# Mutating an antibody Fv against a bacterial ASCH domain-containing protein

The target is a bacterial ASCH domain-containing protein: MTNYKDSVNKMWQNYRTENQDAPTKFEAWAFGDSAEMANELGGIVMDGTKTGTSSLFYWYDQGGEVMPSVGSYVVILDGEEEAMGIIKLVEVTIMPFNEVPERFAYLEGEGNRTLVYWRKVHTSFFTKESVELGIEFNEEVLVVCEEFEVVYK

The starting Fv, numbered sequentially along each chain: VH: QVQLQQSGPRLVRPSQTLSLTCAISGDSASLFGHFWSWIRQSPSRGLEWLGRTYLGLGQLDDYAVSVKSRITVNPDTSRNQFTLQLNSVTPEDTALYYCAREQVGEETESNYLDYWGQGTLVTVSS VL: QSALTQPASVSGSPGQSITISCTGTSSNIGGNDGVSWYQQHPDKAPKVLLYEVSKRASGVSSRFSGSKSGNTASLTISGLQAEDQADYHCSSYTSSNTFVFGGGTKLTVL

Predicted starting complex, target first:
Amino acid sequence: MTNYKDSVNKMWQNYRTENQDAPTKFEAWAFGDSAEMANELGGIVMDGTKTGTSSLFYWYDQGGEVMPSVGSYVVILDGEEEAMGIIKLVEVTIMPFNEVPERFAYLEGEGNRTLVYWRKVHTSFFTKESVELGIEFNEEVLVVCEEFEVVYK
Amino acid sequence: QVQLQQSGPRLVRPSQTLSLTCAISGDSASLFGHFWSWIRQSPSRGLEWLGRTYLGLGQLDDYAVSVKSRITVNPDTSRNQFTLQLNSVTPEDTALYYCAREQVGEETESNYLDYWGQGTLVTVSS
Amino acid sequence: QSALTQPASVSGSPGQSITISCTGTSSNIGGNDGVSWYQQHPDKAPKVLLYEVSKRASGVSSRFSGSKSGNTASLTISGLQAEDQADYHCSSYTSSNTFVFGGGTKLTVL
């Protein structure tokens, strides 16, 4: 039993009807920490600009979150928790922050899509997040880099 | 071409709150993915950066130490604008106030101010 | 009182070159490539000329160039024109994610 909005379950049902090899299970979530960010970040995912996302490995190692896996499907939610489209995870890589390559910064699709921009904003966010968690951020901490593609809208 | 249009009162009494608004417009202009700053200018102190807000994966705010206890910079995504609130003003807060877009550098993690609003002269007098 | 020191004024004649200095410390100038220059005409907002020491902002004439040596950054304006008469401000983006500015330089074109 899921508590998703009707649009989410309908979109997943329609996708599976058109793609008989799709699994029965999926996830549903929104990018960002607000409705406005969910709309903005979800929008650039749907227009093909954003095909990557990153997070601190701490969440999966110590924070009780389930590690993302290649081949997983996610219904991306907007700021009202309505379905925007479906993505499929195609690559999951764990690496030190200071080893994230320019290619991945481009895939994350934010700002001017450069490594310099990516490092500037992610240093700030991961440092803030680390302080709130009571841990230390440095450039050698592990991050999880996820690559995905839009498979349905 | 991004354009920044400021609005707000020109006269504020001591101990009150100074509030200014900066509206963002132009081709591909969006609050998201950029840093948005307030700067002021006075004859005695020249240009003085006050603080900024950023919206992306989350919200980040940074404030100059000199005003940190009194300042708030807030984004307003519904109107594509951001605001300055400076509490408990004194005559020393009399200045020409600017909003600006802050851009991340191409080869360094350093920033610069590429588009500026027109400026608002605010007088704090008793 | 400014974190960065600029001469209060400089002057030059049309067609000449002038240089405006911006002196700081090893932390805000010498070891810091986050140096910017802004032009400000009377009653107008500042306009970015250069960032990252020497990179020209979009639409800025190649007559404007920047450099840095030791703890001093320099703005050079070649082929001076009447419209170059303005105030010029240097700034540095600090490791604390703040900006510091010089006191400004008034350029007079005679």
């Amino acid at each position: 039993m899921t508590n998703y909005k009707d649009s989410v379950n309908k979109m997943w049902q329609n996708y599976r009807t058109e793609n008989q090899d799709a699994p029965t299970k999926f996830e549903a979530w929104a990018f960002g920490d607000s409705a406005e960010m969910a709309n903005e970040l979800g929008g650039i995912v749907m227009d093909g600009t954003k095909t990557g996302t990153s997070s601190l490995f701490y969440w999966y190692d110590q924070g009780g979150e389930v590690m993302p896996s290649v081949g997983s499907y996610v219904v991306i939610l907007d700021g009202e928790e309505e379905a925007m489209g479906i993505i499929k995870l195609v690559e999951v890589t764990i690496m030190p922050f200071n080893e994230v390559p320019e290619r991945f910064a481009y895939l994350e699709g934010e700002g001017n899509r450069t490594l310099v921009y990516w490092r500037k904003v992610h240093t700030s966010f991961f440092t803030k997040e680390s302080v709130e968690l009571g841990i230390e951020f440095n450039e050698e901490v592990l991050v999880v880099c996820e690559e995905f593609e839009v498979v349905y809208k | 071409q991004v354009q920044l249009q400021q609005s707000g009162p020109r006269l504020v009494r001591p101990s009150q709150t100074l509030s200014l608004t900066c509206a963002i417009s132009g081709d591909s202009a969006s609050l998201f993915g950029h840093f948005w700053s307030w700067i002021r200018q006075s004859p005695s102190r020249g240009l003085e950066w006050l603080g900024r807000t950023y919206l992306g994966l989350g919200q980040l705010d940074d404030y100059a130490v000199s005003v940190k206890s009194r300042i708030t910079v807030n984004p307003d995504t519904s109107r594509n604008q951001f605001t300055l609130q400076l509490n408990s003003v004194t005559p020393e807060d009399t200045a020409l106030y600017y909003c600006a877009r802050e851009q991340v550098g191409e080869e360094t993690e350093s920033n610069y101010l590429d588009y500026w609003g027109q400026g608002t002269l605010v007088t704090v007098s008793s | 009182q400014s974190a960065l020191t600029q001469p209060a004024s400089v002057s030059g004649s049309p067609g000449q070159s002038i240089t405006i200095s911006c002196t700081g410390t090893s932390s805000n100038i010498g070891g810091n490539d986050g140096v910017s220059w802004y032009q400000q005409h009377p009653d107008k907002a500042p306009k970015v000329l250069l960032y990252e020491v020497s990179k020209r902002a979009s639409g800025v004439s190649s007559r404007f160039s920047g450099s840095k040596s030791g703890n001093t950054a320099s703005l050079t304006i070649s082929g001076l024109q009447a419209e170059d008469q303005a105030d010029y401000h240097c700034s540095s983006y600090t490791s604390s994610n703040t900006f510091v500015f010089g006191g400004g330089t008034k350029l007079t074109v005679l």

All structures and changes in binding described here are computed predictions, not measurements.

## VH Gly56Val and Val104Glu

Q: What happens with valine at VH 56 and glutamate at VH 104?

A: Predicted affinity decreases sharply, and the start remains the running best. VH Gly56 in CDR-H2 only grazes target Met37 and Leu41, while VH Val104 in CDR-H3 rests against target Val116, Tyr117 and Lys120. The variant cannot be placed reliably, and either mutation could be responsible.

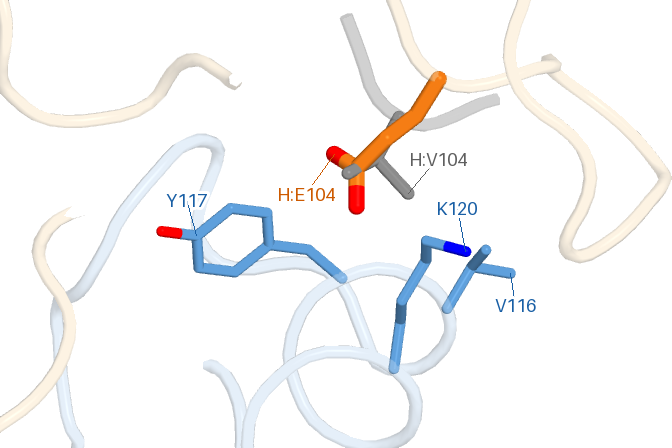
VH Val104Glu, with the old side chain gray, the new one orange, and target Val116, Tyr117 and Lys120 blue. These views use one predicted model apiece and draw its polar contacts as dashes; only those that persist from model to model count as bonds in the text.

## VH Leu57Trp and Leu60Ile

Q: How does replacing two CDR-H2 leucines with tryptophan and isoleucine fare?

A: The variant is predicted to bind far worse and is dropped. Both leucines lie against target Phe125, and VH Leu60 also meets target Ser124. Tryptophan may crowd this patch, but there is no dependable structure to confirm it.

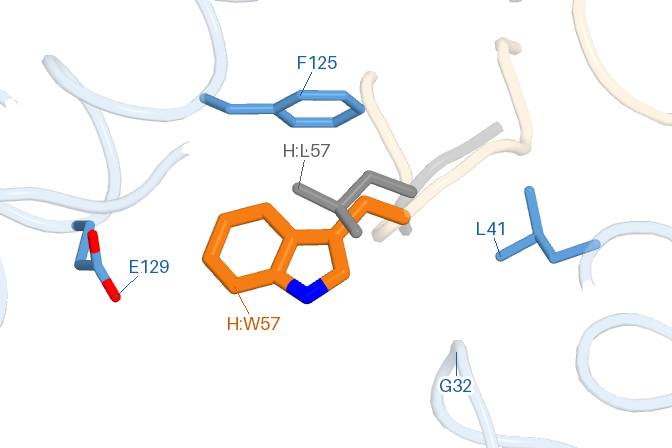
VH Leu57Trp with target Gly32, Leu41, Phe125 and Glu129.

## VH Val104Glu

Q: What does this glutamate do alone?

A: The modelled interaction gets much weaker, so valine stays. This mutation is enough to leave the binding geometry uncertain. Despite target Lys120 nearby, a carboxylate probably pays too much to shed water beside target Val116 and Tyr117.

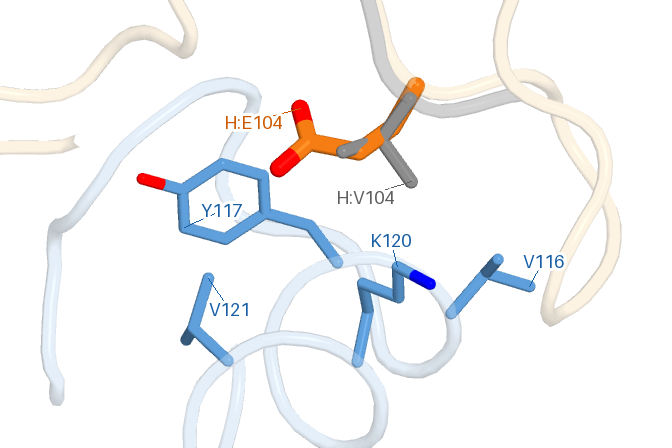
VH Val104Glu laid onto the earlier pose, with target Val116, Tyr117, Lys120 and Val121.

## VH Leu60Tyr and Val104Tyr

Q: What if both positions take tyrosine?

A: Predicted affinity is far lower, and neither is kept. No trustworthy complex emerges. The rings may be too large where VH Leu60 meets target Ser124 and Phe125, where VH Val104 meets target Tyr117, or both.

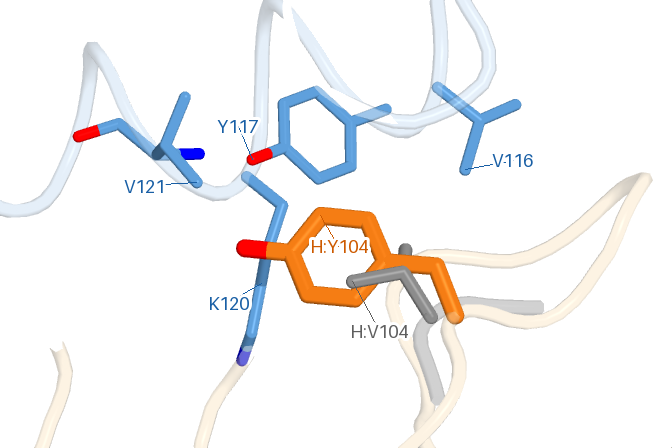
VH Val104Tyr overlaid on the earlier pose, with target Val116, Tyr117, Lys120 and Val121.

## VH Phe35Trp and Gly105Met

Q: What comes of enlarging these CDR-H1 and CDR-H3 residues?

A: The pair is predicted to bind much worse and is discarded. VH Phe35 sits against target Val121, and VH Gly105 skims target Val116. Added bulk could disturb either spot, although the new contacts cannot be assigned.

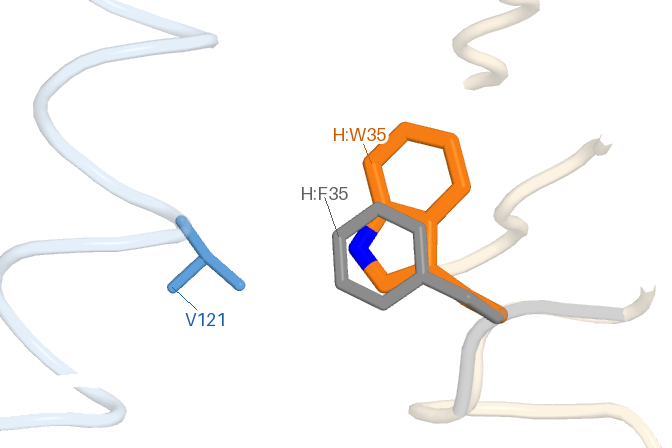
VH Phe35Trp laid onto the earlier pose, beside target Val121.

## VH Gly33Ile and Leu60Val

Q: How do these two beta-branched replacements fare?

A: Predicted affinity decreases steeply, so the start stands. VH Gly33 in CDR-H1 hydrogen-bonds through its backbone to target Tyr117. Isoleucine might strain that backbone, or the shorter valine might lose touch with target Phing 125, but the variant's placement is too uncertain to tell.

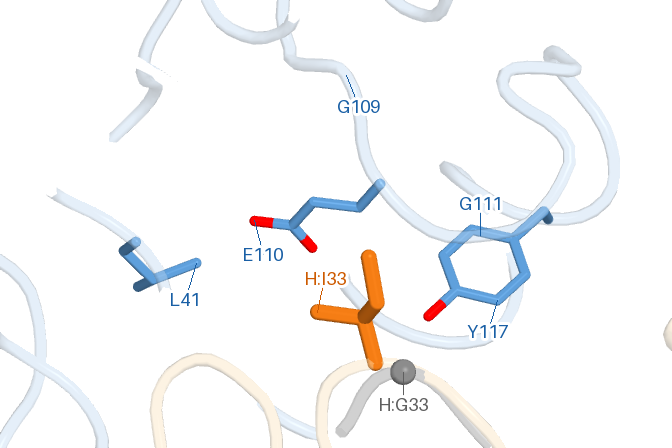
VH Gly33Ile with target Leu41, Gly109, Glu110, Gly111 and Tyr117.

## VH Glu107Val

Q: What follows from removing this CDR-H3 charge?

A: Predicted affinity is about unchanged, and the mutation is not adopted. Either side chain only brushes target Val116. VH Glu109 loses its salt bridge to target Arg119, suggesting that this bridge contributes little.

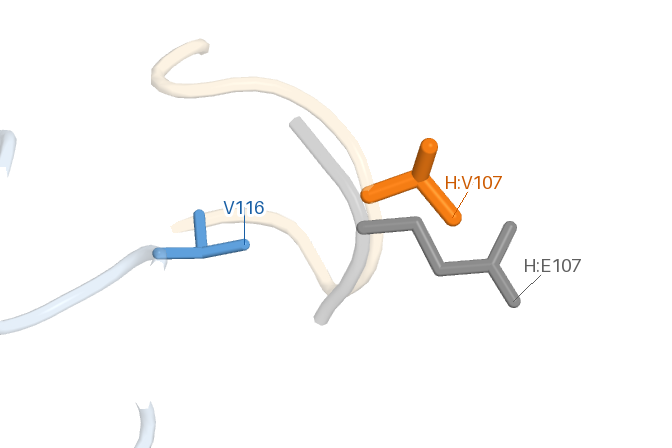
VH Glu107Val beside target Val116.

## VH Glu107Ile and VL Tyr93Trp

Q: What does isoleucine here do alongside tryptophan in CDR-L3?

A: The modelled interaction gets weaker, and both are dropped. VH 107 remains marginal. VL Trp93 still leans on target Lys120 but lacks tyrosine's hydrogen bond to it, and VL Asn97 loses its own. These losses plausibly outweigh a new hydrogen bond from VH Tyr54 to target Glu110.

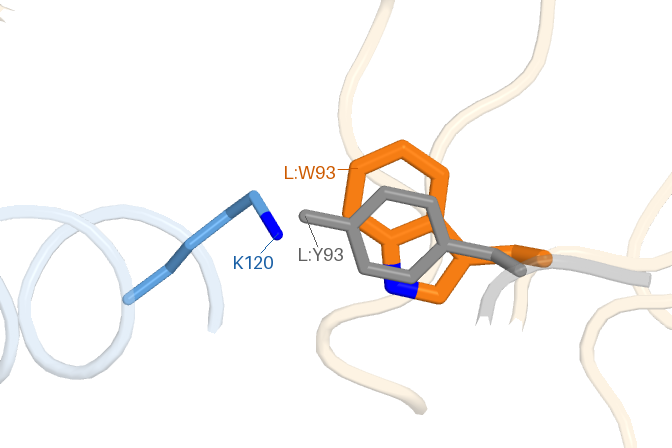
VL Tyr93Trp beside target Lys120.

## VH Tyr54Asn and Gly105Glu

Q: What results from asparagine in CDR-H2 with glutamate in CDR-H3?

A: This variant is predicted to bind worse and is set aside. VH Asn54 keeps the hydrogen bond to target Tyr117 but gives up the ring's packing against target Tyr117, Val121 and Phe125. VH Glu105, like glycine, hardly reaches target Val116. Lost packing is a likely cause, though other contacts also rearrange.

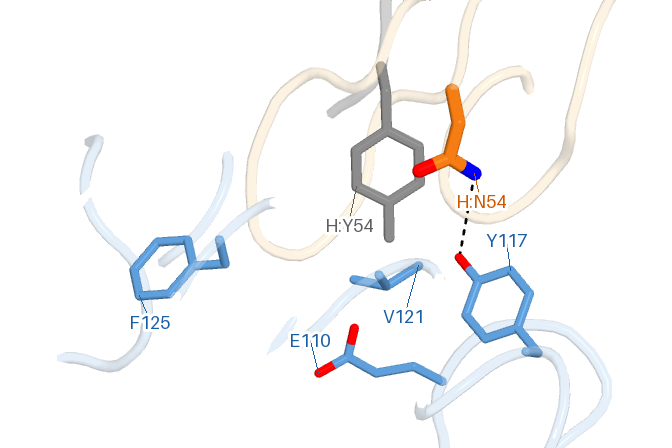
VH Tyr54Asn with target Glu110, Tyr117, Val121 and Phe125.

## VH Gly58Thr and Leu60Ile

Q: How does CDR-H2 respond to threonine and isoleucine?

A: Predicted affinity increases, making this the running best. VH Gly58 makes only glancing contact, whereas threonine, with its methyl and hydroxyl, settles against target Ser124 and Phe125 and hydrogen-bonds to target Lys128. VH Ile60 retains target Ser124 but not Phe125.

Elsewhere, VH Val104 gains a backbone hydrogen bond to target Asn112, while VH Tyr54 leaves target Phe125 and VH Glu109 leaves target Arg119. Threonine's contacts may explain the gain, but neither mutation is tested alone.

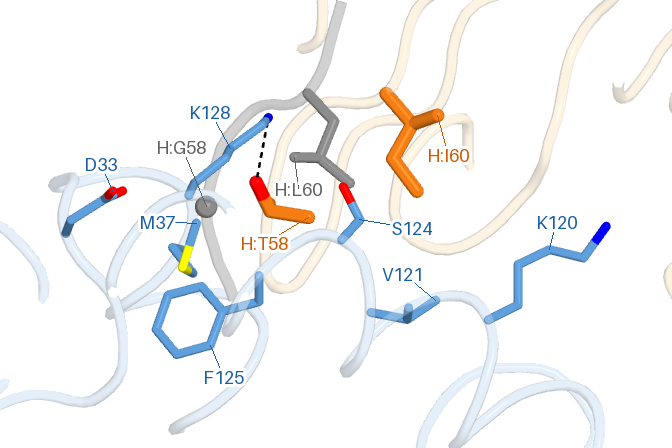
VH Gly58Thr and Leu60Ile with target residues including Ser124, Phe125 and Lys128.

## VH Leu57Tyr and VL Tyr93Phe

Q: What happens when VH gains a tyrosine and VL loses a hydroxyl?

A: Predicted affinity is much lower than for the running best, which stays. There, VH Leu57 nestles among target Val121, His122 and Phe125, and VL Tyr93 hydrogen-bonds to target Lys120. Phenylalanine cannot make that bond, and the new ring may fit poorly, but no reliable model separates these possibilities.

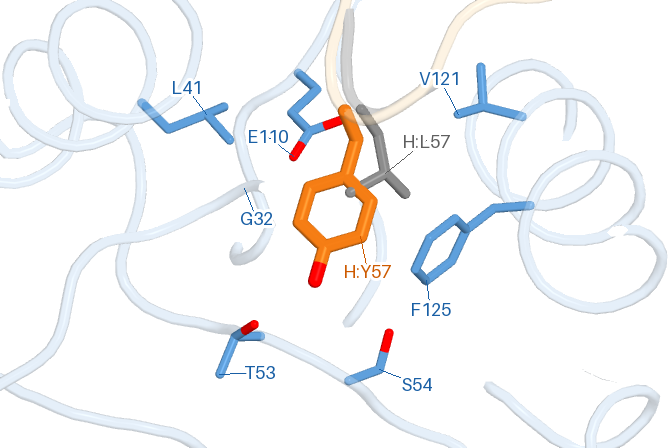
VH Leu57Tyr with target residues including Leu41, Glu110, Val121 and Phe125.

## VH Gly56Phe

Q: What does an aromatic ring do at this glycine?

A: The modelled interaction gets far weaker, and the mutation is rejected. Glycine lies just within reach of target Met37. With phenylalanine the Fv finds no convincing orientation, perhaps because the rigid ring clashes or distorts the loop.

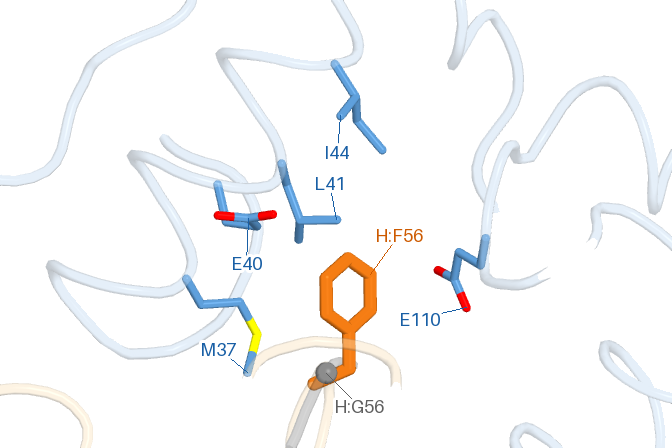
VH Gly56Phe with target Met37, Glu40, Leu41, Ile44 and Glu110.

## VH Tyr54Phe, Leu57Ile and Gly105Glu

Q: How do two conservative swaps and an added acid fare?

A: The trio is predicted to bind far worse and is not carried forward. VH 54 loses its hydroxyl, the likely partner of target Tyr117, VH 57 changes shape beside target Phe125, and VH 105 gains charge near target Val116. The complex is too uncertain to single out a cause.

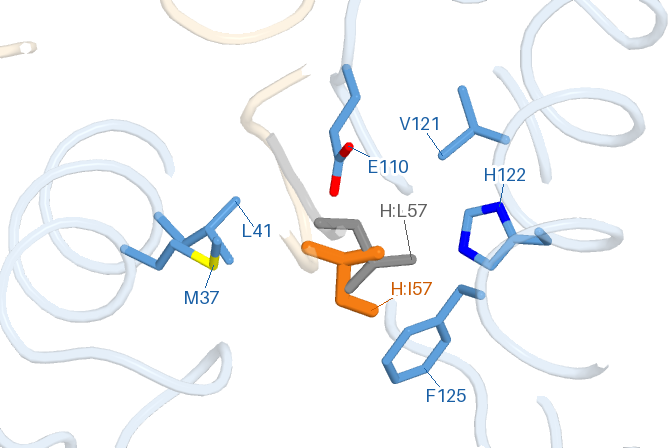
VH Leu57Ile with target residues including Val121, His122 and Phe125.

## VH Asn111Asp

Q: What if this CDR-H3 amide becomes a carboxylate?

A: Predicted affinity is higher, and the mutation joins the running best. Asparagine scarcely contacts target Lys120, while the similarly sized aspartate forms a salt bridge with it. As the only mutation, it earns the credit, probably by pairing charges without adding bulk.

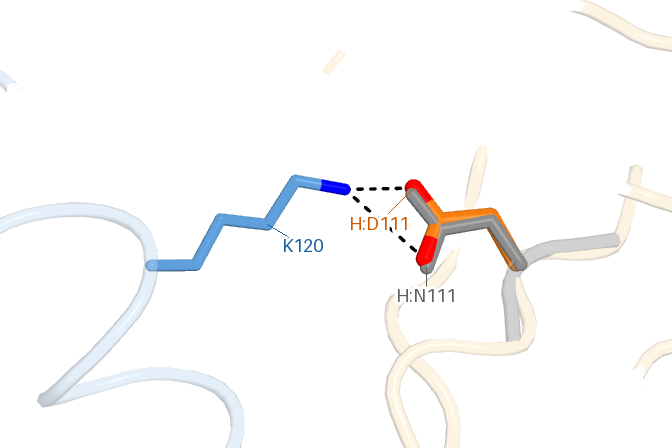
VH Asn111Asp beside target Lys120.

## VH Gly33Tyr, Gly56Ile and Leu57Lys

Q: What follows when two glycines gain side chains and a leucine becomes lysine?

A: The modelled interaction gets stronger, and all three are kept. VH Tyr33 preserves the backbone bond to target Tyr117, hydrogen-bonds to target Glu40, and lies against target Glu40, Leu41, Glu110 and Gly111. VH Ile56 reaches target Val121.

VH Lys57 still touches target Phe125, adds salt bridges to target Glu108 and Glu110, and hydrogen-bonds to target His122 and, backbone to backbone, Asp33. The acids presumably offset repulsion from target Lys50. The Fv also shifts, and some contacts go, including VH Val104's bond to target Asn112, so the gain belongs to the combination.

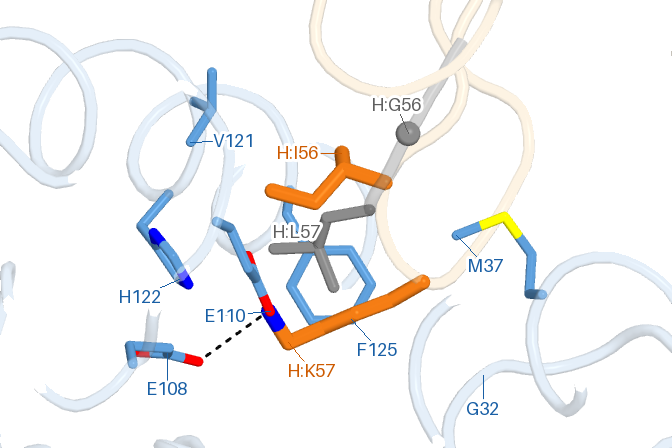
VH Leu57Lys and Gly56Ile with target residues including Glu108, Glu110, Val121, His122 and Phe125.

## VH Glu109Tyr

Q: What does tyrosine do in place of this CDR-H3 glutamate?

A: Predicted affinity stays about level, so glutamate remains. In the running best it again forms a salt bridge to target Arg119, and it contacts target Lys120 through packing and a backbone hydrogen bond. Tyrosine holds no lasting contact, so the contacts alone do not explain the tie.

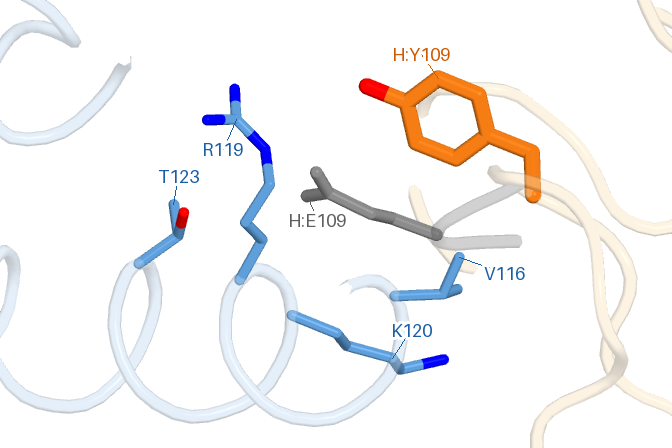
VH Glu109Tyr with target Val116, Arg119, Lys120 and Thr123.

## The overall best design

The best design carries VH Gly33Tyr, Gly56Ile, Leu57Lys, Gly58Thr, Leu60Ile and Asn111Asp. Its interface is confidently modelled, and it is predicted to bind far better than the start.

Its sequence: VH: QVQLQQSGPRLVRPSQTLSLTCAISGDSASLFYHFWSWIRQSPSRGLEWLGRTYLIKTQIDDYAVSVKSRITVNPDTSRNQFTLQLNSVTPEDTALYYCAREQVGEETESDYLDYWGQGTLVTVSS VL: QSALTQPASVSGSPGQSITISCTGTSSNIGGNDGVSWYQQHPDKAPKVLLYEVSKRASGVSSRFSGSKSGNTASLTISGLQAEDQADYHCSSYTSSNTFVFGGGTKLTVL

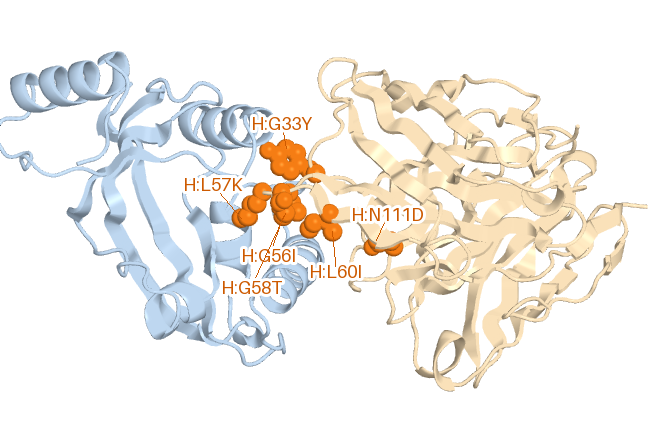
The final complex, with the target pale blue, the binder pale orange and the mutated side chains as orange spheres.

## What this target wants

The predictions favor surrounding target Lys120 with an acid at VH 111 and hydrogen bonds from VL Tyr93 and Asn97. Along target Tyr117, Val121 and Phe125, they favor aromatic VH Phe35 and Tyr54 with compact VH Ile56, Thr58, Ile60 and Val104. Toward target Glu40, Glu108 and Glu110, they favor tyrosine at VH 33 and lysine at VH 57, tested only together with VH Ile56.

They most clearly disfavor glutamate at VH 104 and phenylalanine at VH 56. Aromatics at VH 57 and replacements of VH Tyr54 or VL Tyr93 also look best avoided, though that evidence comes only from combined mutations.